Scientist: Which surface does this 94-residue minibinder cover on its target, the endolytic peptidoglycan transglycosylase RlpA from Pseudomonadota?

Colleague: A patch of strands and loops with a little helix, mixing aromatic side chains, exposed glycine backbone and several arginines. All structures and outcomes here are computed, and none is measured by experiment.

Scientist: The target sequence is: MSGRRRFLWILLAAPLLAGGCASSPHQADAPVVIASWYGPGFHGRRTASGERFDMNAMTAAHRTLPFGTRVRVRSLETGREVVVRINDRGPARRDRAIDLSRAAARALGMERQGLARVQIWPE

The starting binder is: EEEEEEGFSEEEFRRILREALRFLREAERLLAEGSSLSAIFIVHNLAYKLIREAYEDSADSGGERHEELARLYRALEPVHDELEDRMIERMERQ

Modelled complex:
Amino acid sequence: MSGRRRFLWILLAAPLLAGGCASSPHQADAPVVIASWYGPGFHGRRTASGERFDMNAMTAAHRTLPFGTRVRVRSLETGREVVVRINDRGPARRDRAIDLSRAAARALGMERQGLARVQIWPE
Amino acid sequence: EEEEEEGFSEEEFRRILREALRFLREAERLLAEGSSLSAIFIVHNLAYKLIREAYEDSADSGGERHEELARLYRALEPVHDELEDRMIERMERQ
Repeated sequence: MSGRRRFLWILLAAPLLAGGCASSPHQADAPVVIASWYGPGFHGRRTASGERFDMNAMTAAHRTLPFGTRVRVRSLETGREVVVRINDRGPARRDRAIDLSRAAARALGMERQGLARVQIWPE
Repeated sequence: EEEEEEGFSEEEFRRILREALRFLREAERLLAEGSSLSAIFIVHNLAYKLIREAYEDSADSGGERHEELARLYRALEPVHDELEDRMIERMERQ
């Protein structure tokens, strides 16, 4: 018996939690980009915004978004979403679009993997 | 706990190198155990990021520690790039 398929049927059969499932489907077309996370060597250092990096805060680095911008990030692998605040610049690699704090990566369910396919959109 | 006005103390530098070596040994162990590419990448990536961040921090001071970090960074960079390329390639095929 496959427990993976049993979980899917339970979600469909119990719409009580889905009473507020009116999510915003207009974000489904956002480009898929690659996220990573950082933190082990950055303890207490100033980010590009001048703020000290706190790996336990929900923050991220982005090359161009204004500091203070709140960005919703959705993992394609876990389906989880988080909101992060941009307080730093980077990543330098062009094939990555955003570097998350450790806390954001953990909440998104991608900390172990180290990289994730995500969609992002500024709020 | 002591605040240093300059970047790395010698003690901090040695601690970073030990930590990076510990992660690299762990990555080798995971490879030998047949662990996933993702598991190997996450541990190797921690070592790489530690070394890169220390190298960037030491740029103002220069000297022997900076040169040692530069050598380590240069040695790790192509391995890291290959691992990340393979990870991204696998992820994009999904």

Each mutant is compared with the template, the best design so far. Tell me whether K49V with D81E affects binding. Binder Lys49 grazes target Ser36 and Trp37, and Asp81 forms a salt bridge with target Arg93.

Colleague: It seems to: predicted binding weakens. The mutant has no reliable placement on the target. The longer glutamate may fit the salt bridge poorly, but the two effects can't be separated.

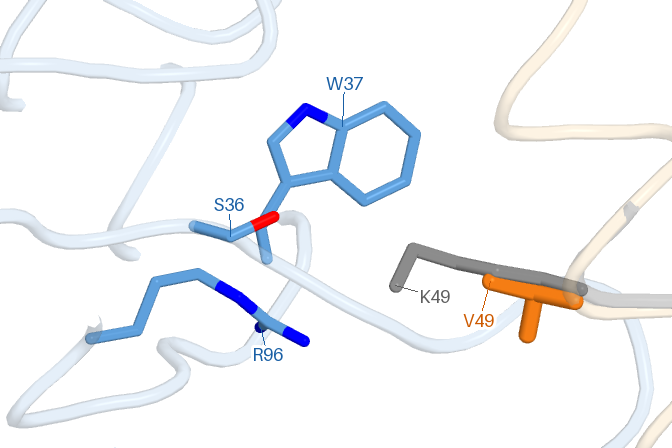
K49V, with the old side chain gray, the new one orange, and target Ser36, Trp37 and Arg96 blue. Throughout, dashed lines are the polar contacts of just the one model drawn; the text goes by what most predictions agree on, which may be fewer bonds.

Scientist: Suppose L46K, D57L and M91E were present. Leu46 rests on target Trp37, Asp57 pairs with target Arg45, and Met91 lies along target Leu115, Ala116 and Arg117. Would this be a poorer binder?

Colleague: Yes, a poorer one in the prediction, with no settled position. Putting charges at two hydrophobic contacts may be the cost.

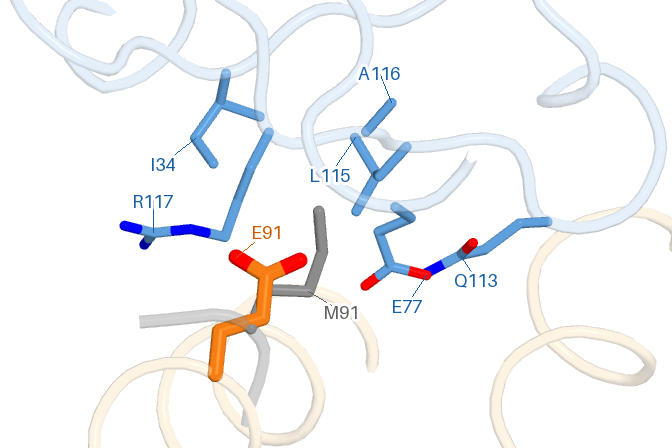
M91E beside target Leu115, Ala116 and Arg117.

Scientist: I'm deciding whether to order L46H, K49I and D57K, which replace those same contacts with target Trp37, Ser36 and Arg45. Is that better or worse than the template?

Colleague: Far better, as predicted, and it becomes the template. The binder shifts. His46 sits against target Trp37, Tyr38, Pro40 and Phe42 and hydrogen-bonds to the Gly39 backbone. Ile49 meets target Phe42, while Lys57 has no lasting partner. Elsewhere, binder Phe23 and Ser38 reach target Pro40 and Gln113. A closer fit to the aromatic patch probably outweighs the lost salt bridge, though no mutation is isolated.

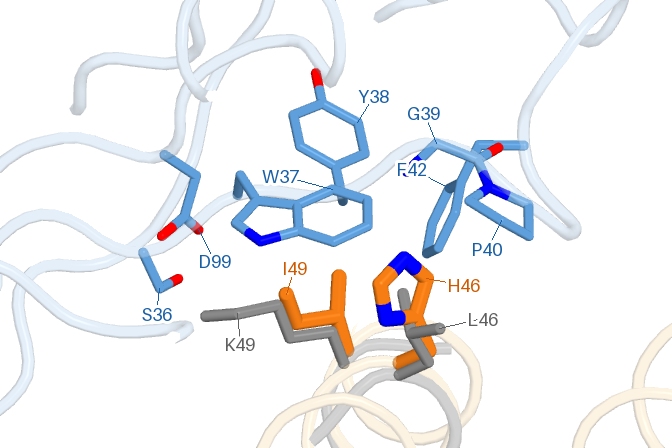
L46H and K49I near target Trp37, Tyr38, Gly39, Pro40 and Phe42.

Scientist: L50M with R52H, in the third helix: good idea or bad? Leu50 touches target Phe42, and Arg52 skims target Gly90 and Pro91.

Colleague: Good idea; predicted affinity rises, and both join the template. Met50 covers target Gly41 as well as Phe42, and His52 meets target Ala92. Flexible methionine may follow the loop better, and shedding a positive charge may suit this arginine-rich surface.

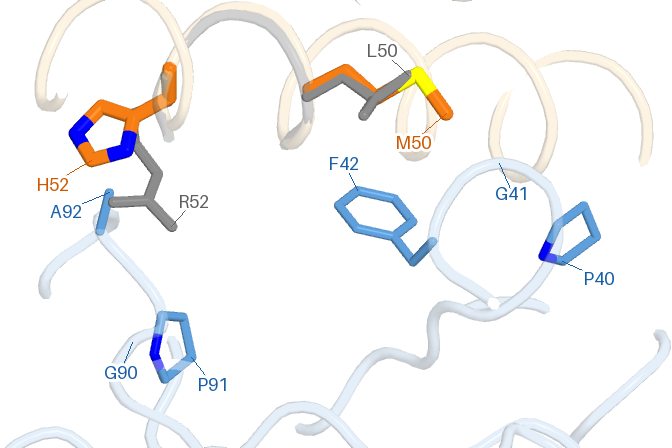
L50M and R52H with target Gly41, Phe42, Pro91 and Ala92.

Scientist: Where does D81Y with I88W stand relative to the template? In the fourth helix, Asp81 pairs with target Arg93 and Ile88 brushes target Leu115.

Colleague: Far behind in predicted binding, with no dependable docking. Tyrosine can't keep the salt bridge, and tryptophan may be too bulky.

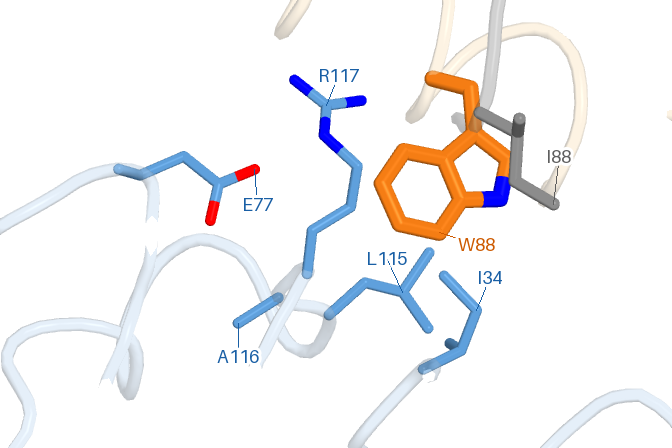
I88W near target Ile34, Leu115 and Arg117.

Scientist: Are R15I, I42V and N45I together a gain or a loss? Arg15 is near target Arg45, Ile42 contacts target Trp37 and Arg112 through Gly114, and Asn45 hydrogen-bonds to target Ser36 and Arg96.

Colleague: Seemingly a large loss in computed binding, with the placement uncertain. Isoleucine can't make asparagine's side-chain hydrogen bonds, and valine shortens position 42, which may outweigh any relief of charge repulsion.

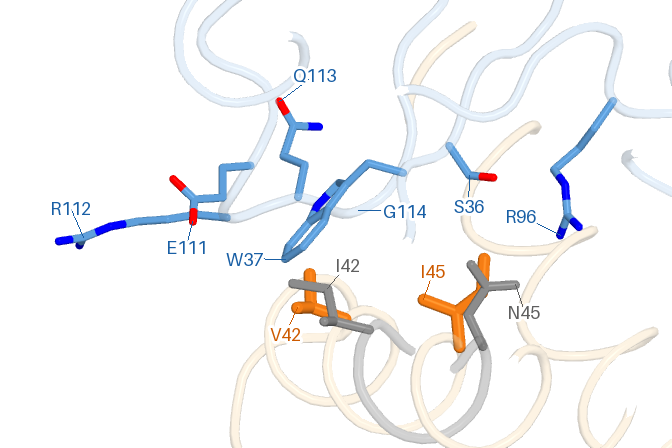
I42V and N45I with target Ser36, Trp37, Arg96 and Arg112.

Scientist: Tell me whether E19V, H46M and M91L affect binding. Glu19 just reaches target Gly41, His46 bonds to target Gly39 amid the aromatics, and Met91 covers target Leu115 through Arg117.

Colleague: They seem to: predicted binding weakens sharply, and no clear complex emerges. Losing histidine's ring and hydrogen bond is a plausible cause.

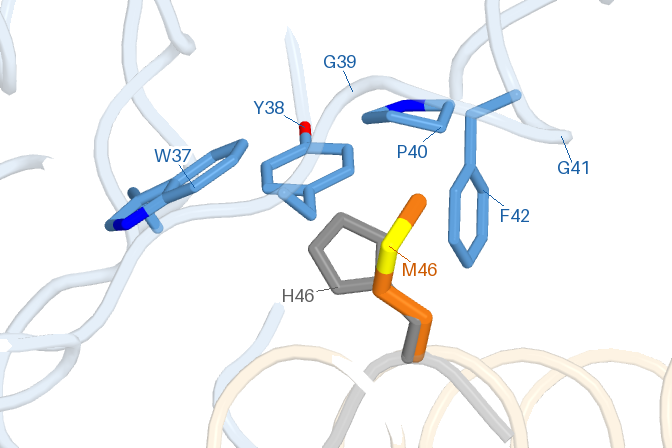
H46M beside target Trp37 through Phe42.

Scientist: Suppose M91L, at that same contact, came with E68A instead. Glu68 has no steady partner on the target. Would the binder be poorer?

Colleague: No, it is predicted to be about as good, and the template stays. Leu91 keeps methionine's neighbours, adds target Glu77 and makes a backbone hydrogen bond to target Arg117. Leucine looks tolerated, which points to H46M or E19V in the previous mutant.

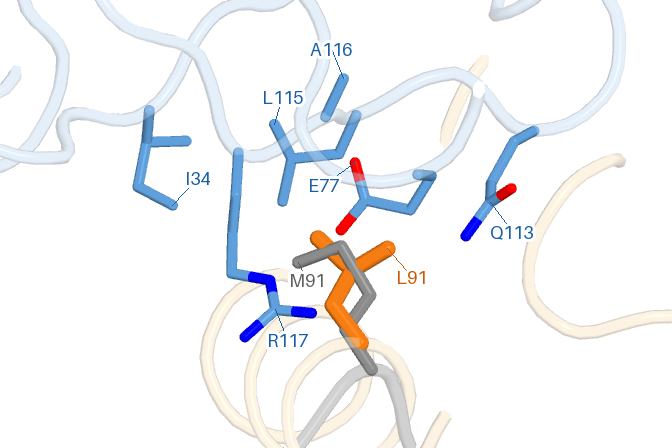
M91L with target Glu77, Leu115, Ala116 and Arg117.

Scientist: If I order Y48T with E84K, do I get better or worse binding? Tyr48 leans on target Arg93. Glu84 forms salt bridges with target Arg93 and Arg96, near Asp95 and Leu115.

Colleague: Much worse; predicted binding drops and the position is unresolved. Lysine probably turns attraction to both arginines into repulsion, though losing the tyrosine ring may contribute.

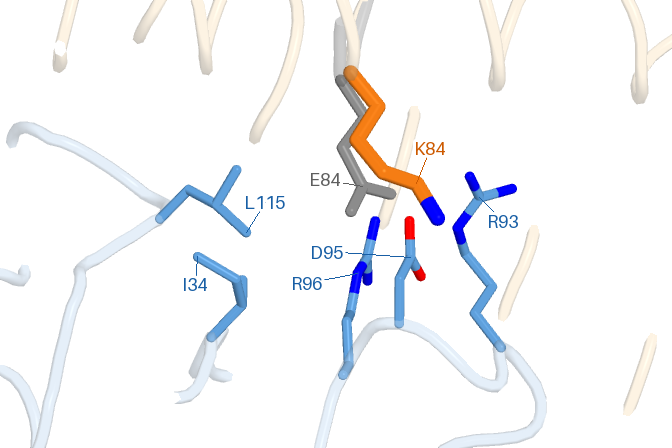
E84K near target Arg93, Asp95 and Arg96.

Scientist: S38N, H46F and M50P: good idea or bad? Ser38 and His46 bond to the backbone of target Gln113 and Gly39, respectively, and Met50 covers target Gly41 and Phe42.

Colleague: Bad idea; modelled binding falls steeply, without a convincing fit. Proline may disrupt the helix, and phenylalanine offers a ring without histidine's hydrogen bond.

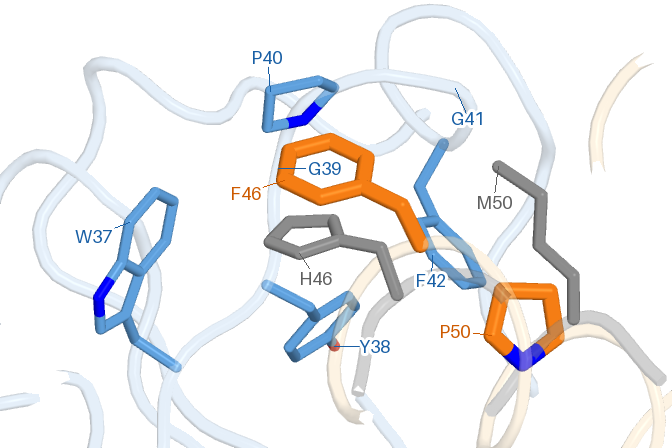
H46F and M50P beside target Trp37 through Phe42.

Scientist: Where does F41V with Y48Q stand against the template? Binder Phe41 lies on target Gly114 and Leu115, and Tyr48 on target Arg93.

Colleague: Far behind, by the prediction, and it can't be placed reliably. Both aromatic rings are gone, so lost packing is a likely reason.

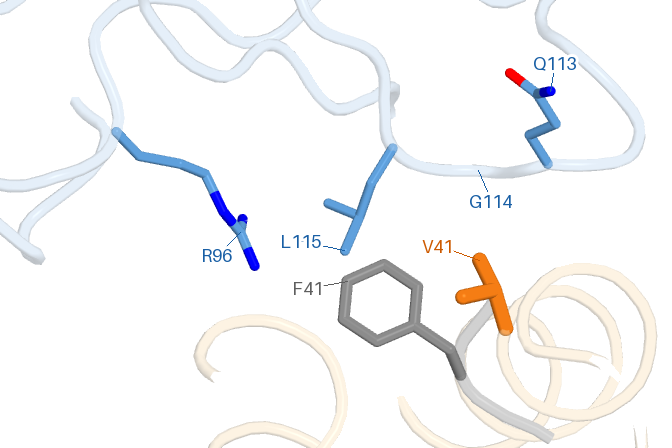
F41V with target Gln113, Gly114 and Leu115.

Scientist: Is F41V with Y48G and H80Y a gain or a loss? Besides those two rings, it replaces His80, which touches target Arg93 and hydrogen-bonds to target Arg96.

Colleague: A large predicted loss, again with no defined arrangement. Glycine may loosen the helix. Both mutants change positions 41 and 48, so neither position alone takes the blame.

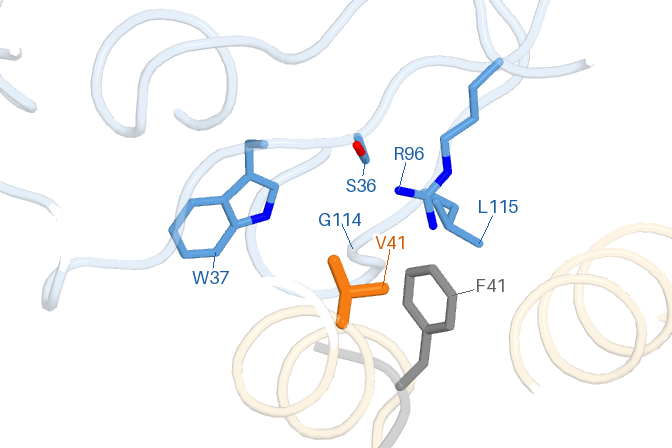
F41V with target Trp37, Arg96, Gly114 and Leu115.

Scientist: Tell me whether I42D, M50F and E84D affect binding. Ile42 sits against target Trp37, Met50 against target Gly41 and Phe42, and Glu84 bridges target Arg93 and Arg96.

Colleague: They seem to: computed binding weakens greatly, leaving no trustworthy contacts. Asp42 puts a charge at a hydrophobic contact, and Asp84 may be too short to reach both arginines.

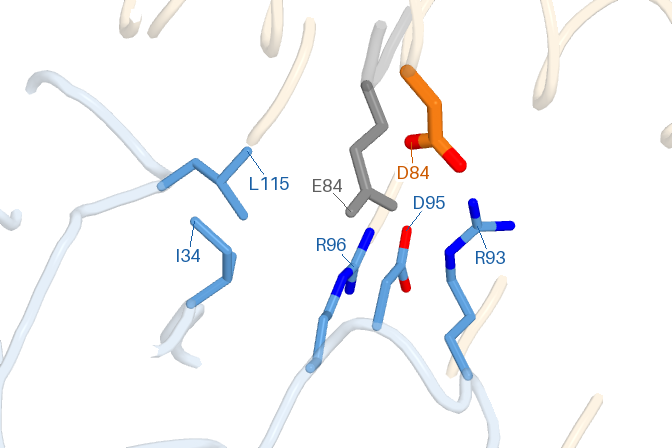
E84D near target Arg93, Asp95 and Arg96.

Scientist: Suppose R15K, N45E and E84K were present. Arg15 faces target Arg45, Asn45 bonds to target Ser36 and Arg96, and Glu84 holds the arginine pair. A poorer binder?

Colleague: Yes, much poorer as modelled, with no settled docking. Both mutants carrying E84K fare badly, consistent with repulsion, but Glu45 could also upset the hydrogen bonds.

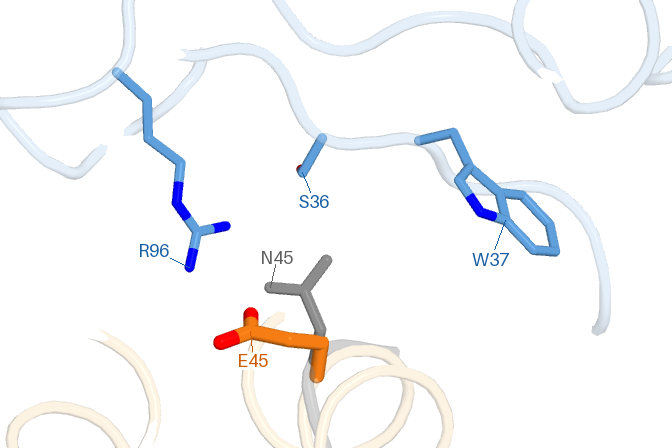
N45E beside target Ser36, Trp37 and Arg96.

Scientist: I'm considering ordering R90S with M91Y. Arg90 lightly touches target Gln113, and Met91 runs along target Leu115 through Arg117. Better or worse?

Colleague: Far worse in predicted binding, and its placement is doubtful. A site that accepts methionine or leucine may not fit a rigid ring, although R90S could matter too.

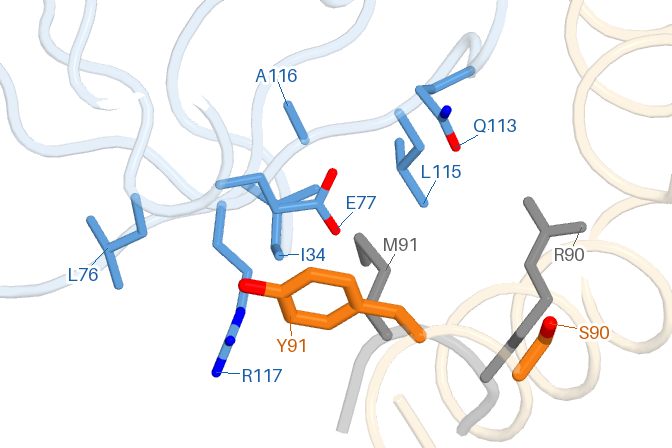
M91Y and R90S with target Gln113, Leu115, Ala116 and Arg117.

Scientist: H66V, E84F and M87A: good idea or bad? His66 makes no lasting target contact, Glu84 pairs with the two arginines, and Met87 rests on target Leu115.

Colleague: Bad idea; expected binding drops heavily, with no clear bound position. Removing the salt bridges while trimming a hydrophobic contact probably explains it.

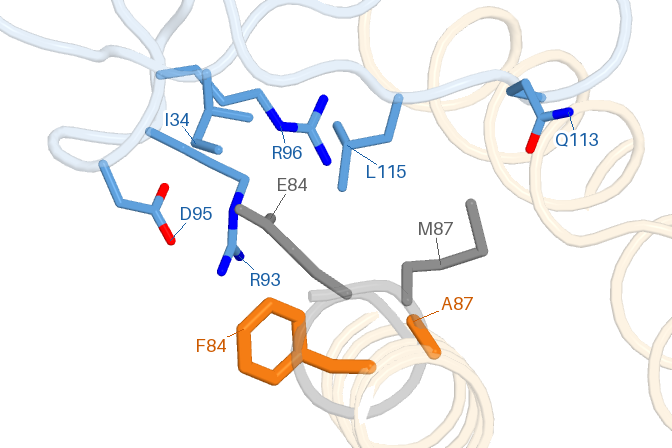
E84F and M87A near target Arg93, Arg96 and Leu115.

Scientist: Where do E19S, F23W and R90Y leave the binder? Phe23 lies on target Pro40, while Glu19 and Arg90 graze target Gly41 and Gln113, respectively.

Colleague: Far behind the template in the prediction, without a reliable fit. Tryptophan may crowd the proline, but these modest contacts don't clearly explain so large a loss.

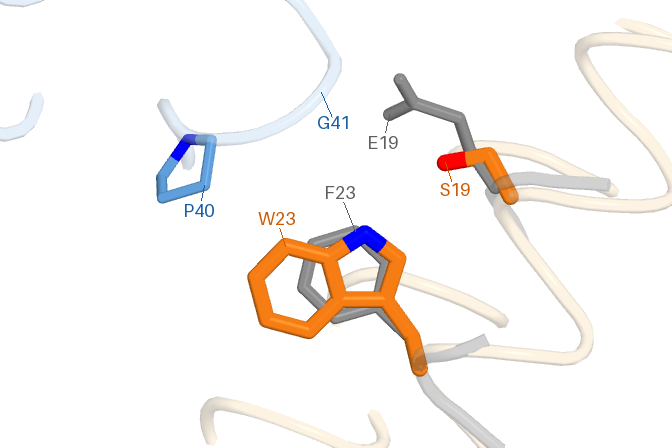
F23W and E19S beside target Pro40 and Gly41.

Scientist: Are E3D, R15D and E53Q a gain or a loss? Glu3 has no steady target partner, Arg15 sits near the like-charged target Arg45, and Glu53 brushes target Phe42.

Colleague: Seemingly a gain in predicted binding, and all three enter the template. Asp15 forms a salt bridge with target Arg45, Gln53 hydrogen-bonds to target Asp88, and Asp3 remains unengaged. Turning repulsion into attraction and offering a neutral amide to an acid both plausibly help.

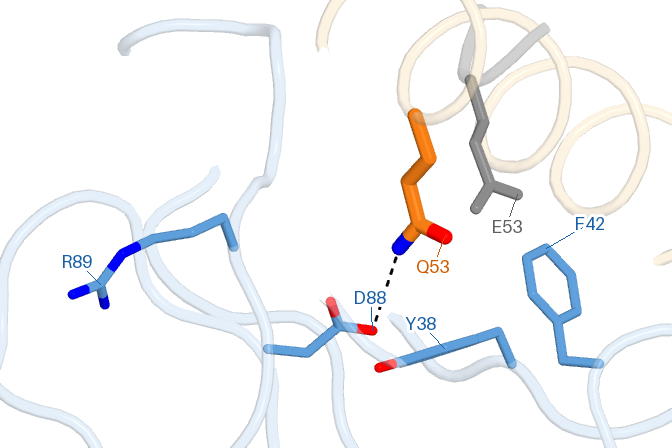
E53Q with target Tyr38, Phe42, Asp88 and Arg89.

Scientist: Tell me whether E6R, E77R and E84F affect binding. Binder Glu6 and Glu77 lack steady target contacts, while Glu84 bridges target Arg93 and Arg96 and touches Leu115.

Colleague: They seem to: predicted binding weakens greatly. Phe84 lies against target Ile34, Arg93, Asp95, Arg96 and Leu115, and neither new arginine engages the target. Packing apparently can't replace the salt bridges, though the added positive charge may also hurt.

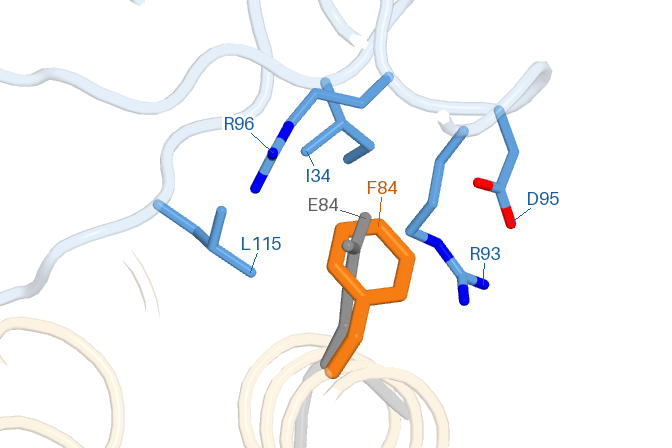
E84F among target Ile34, Arg93, Asp95, Arg96 and Leu115.

Scientist: Which design is best overall?

Colleague: The one carrying L46H, K49I, D57K, L50M, R52H, E3D, R15D and E53Q. It is predicted to bind far better than the start, with a confidently modelled interface.

Its sequence is: EEDEEEGFSEEEFRDILREALRFLREAERLLAEGSSLSAIFIVHNHAYIMIHQAYEKSADSGGERHEELARLYRALEPVHDELEDRMIERMERQ

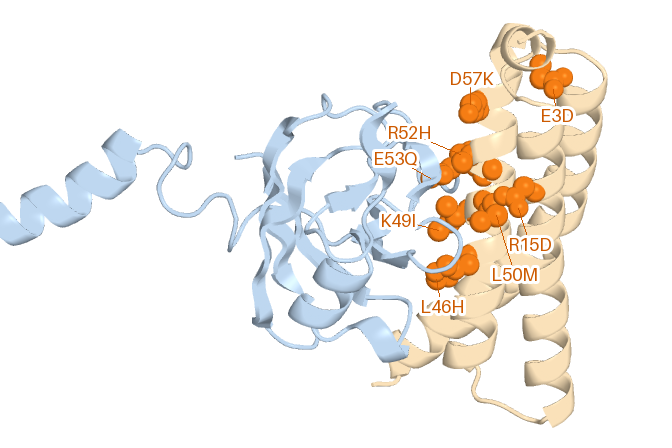
The whole final complex, with the target pale blue, the binder pale orange and side chains that differ from the start as orange spheres.

Scientist: What does this target want from a binder?

Colleague: The predictions favor a third helix fitted to the target's Trp37 to Phe42 stretch, with His46 supplying both a ring and a hydrogen bond, hydrophobic Ile42, Ile49 and Met50 around it, and Asn45 bonding to target Ser36 and Arg96. They favor covering target Leu115 with binder Phe41, Met87 and methionine or leucine at 91. They also favor acids facing the arginines: Glu84 for target Arg93 and Arg96, Asp81 and Asp85 for target Arg93, and Asp15 for target Arg45. Neutral Gln53 suits target Asp88.

They disfavor mutants that replace Glu84, even with aspartate, remove the hydrogen bonds at 45 or 46, shrink the rings at 41 and 48, add bulky rings at 88 or 91, or put proline or glycine into the third helix. Since the mutations come in groups, each preference for a single position remains an inference.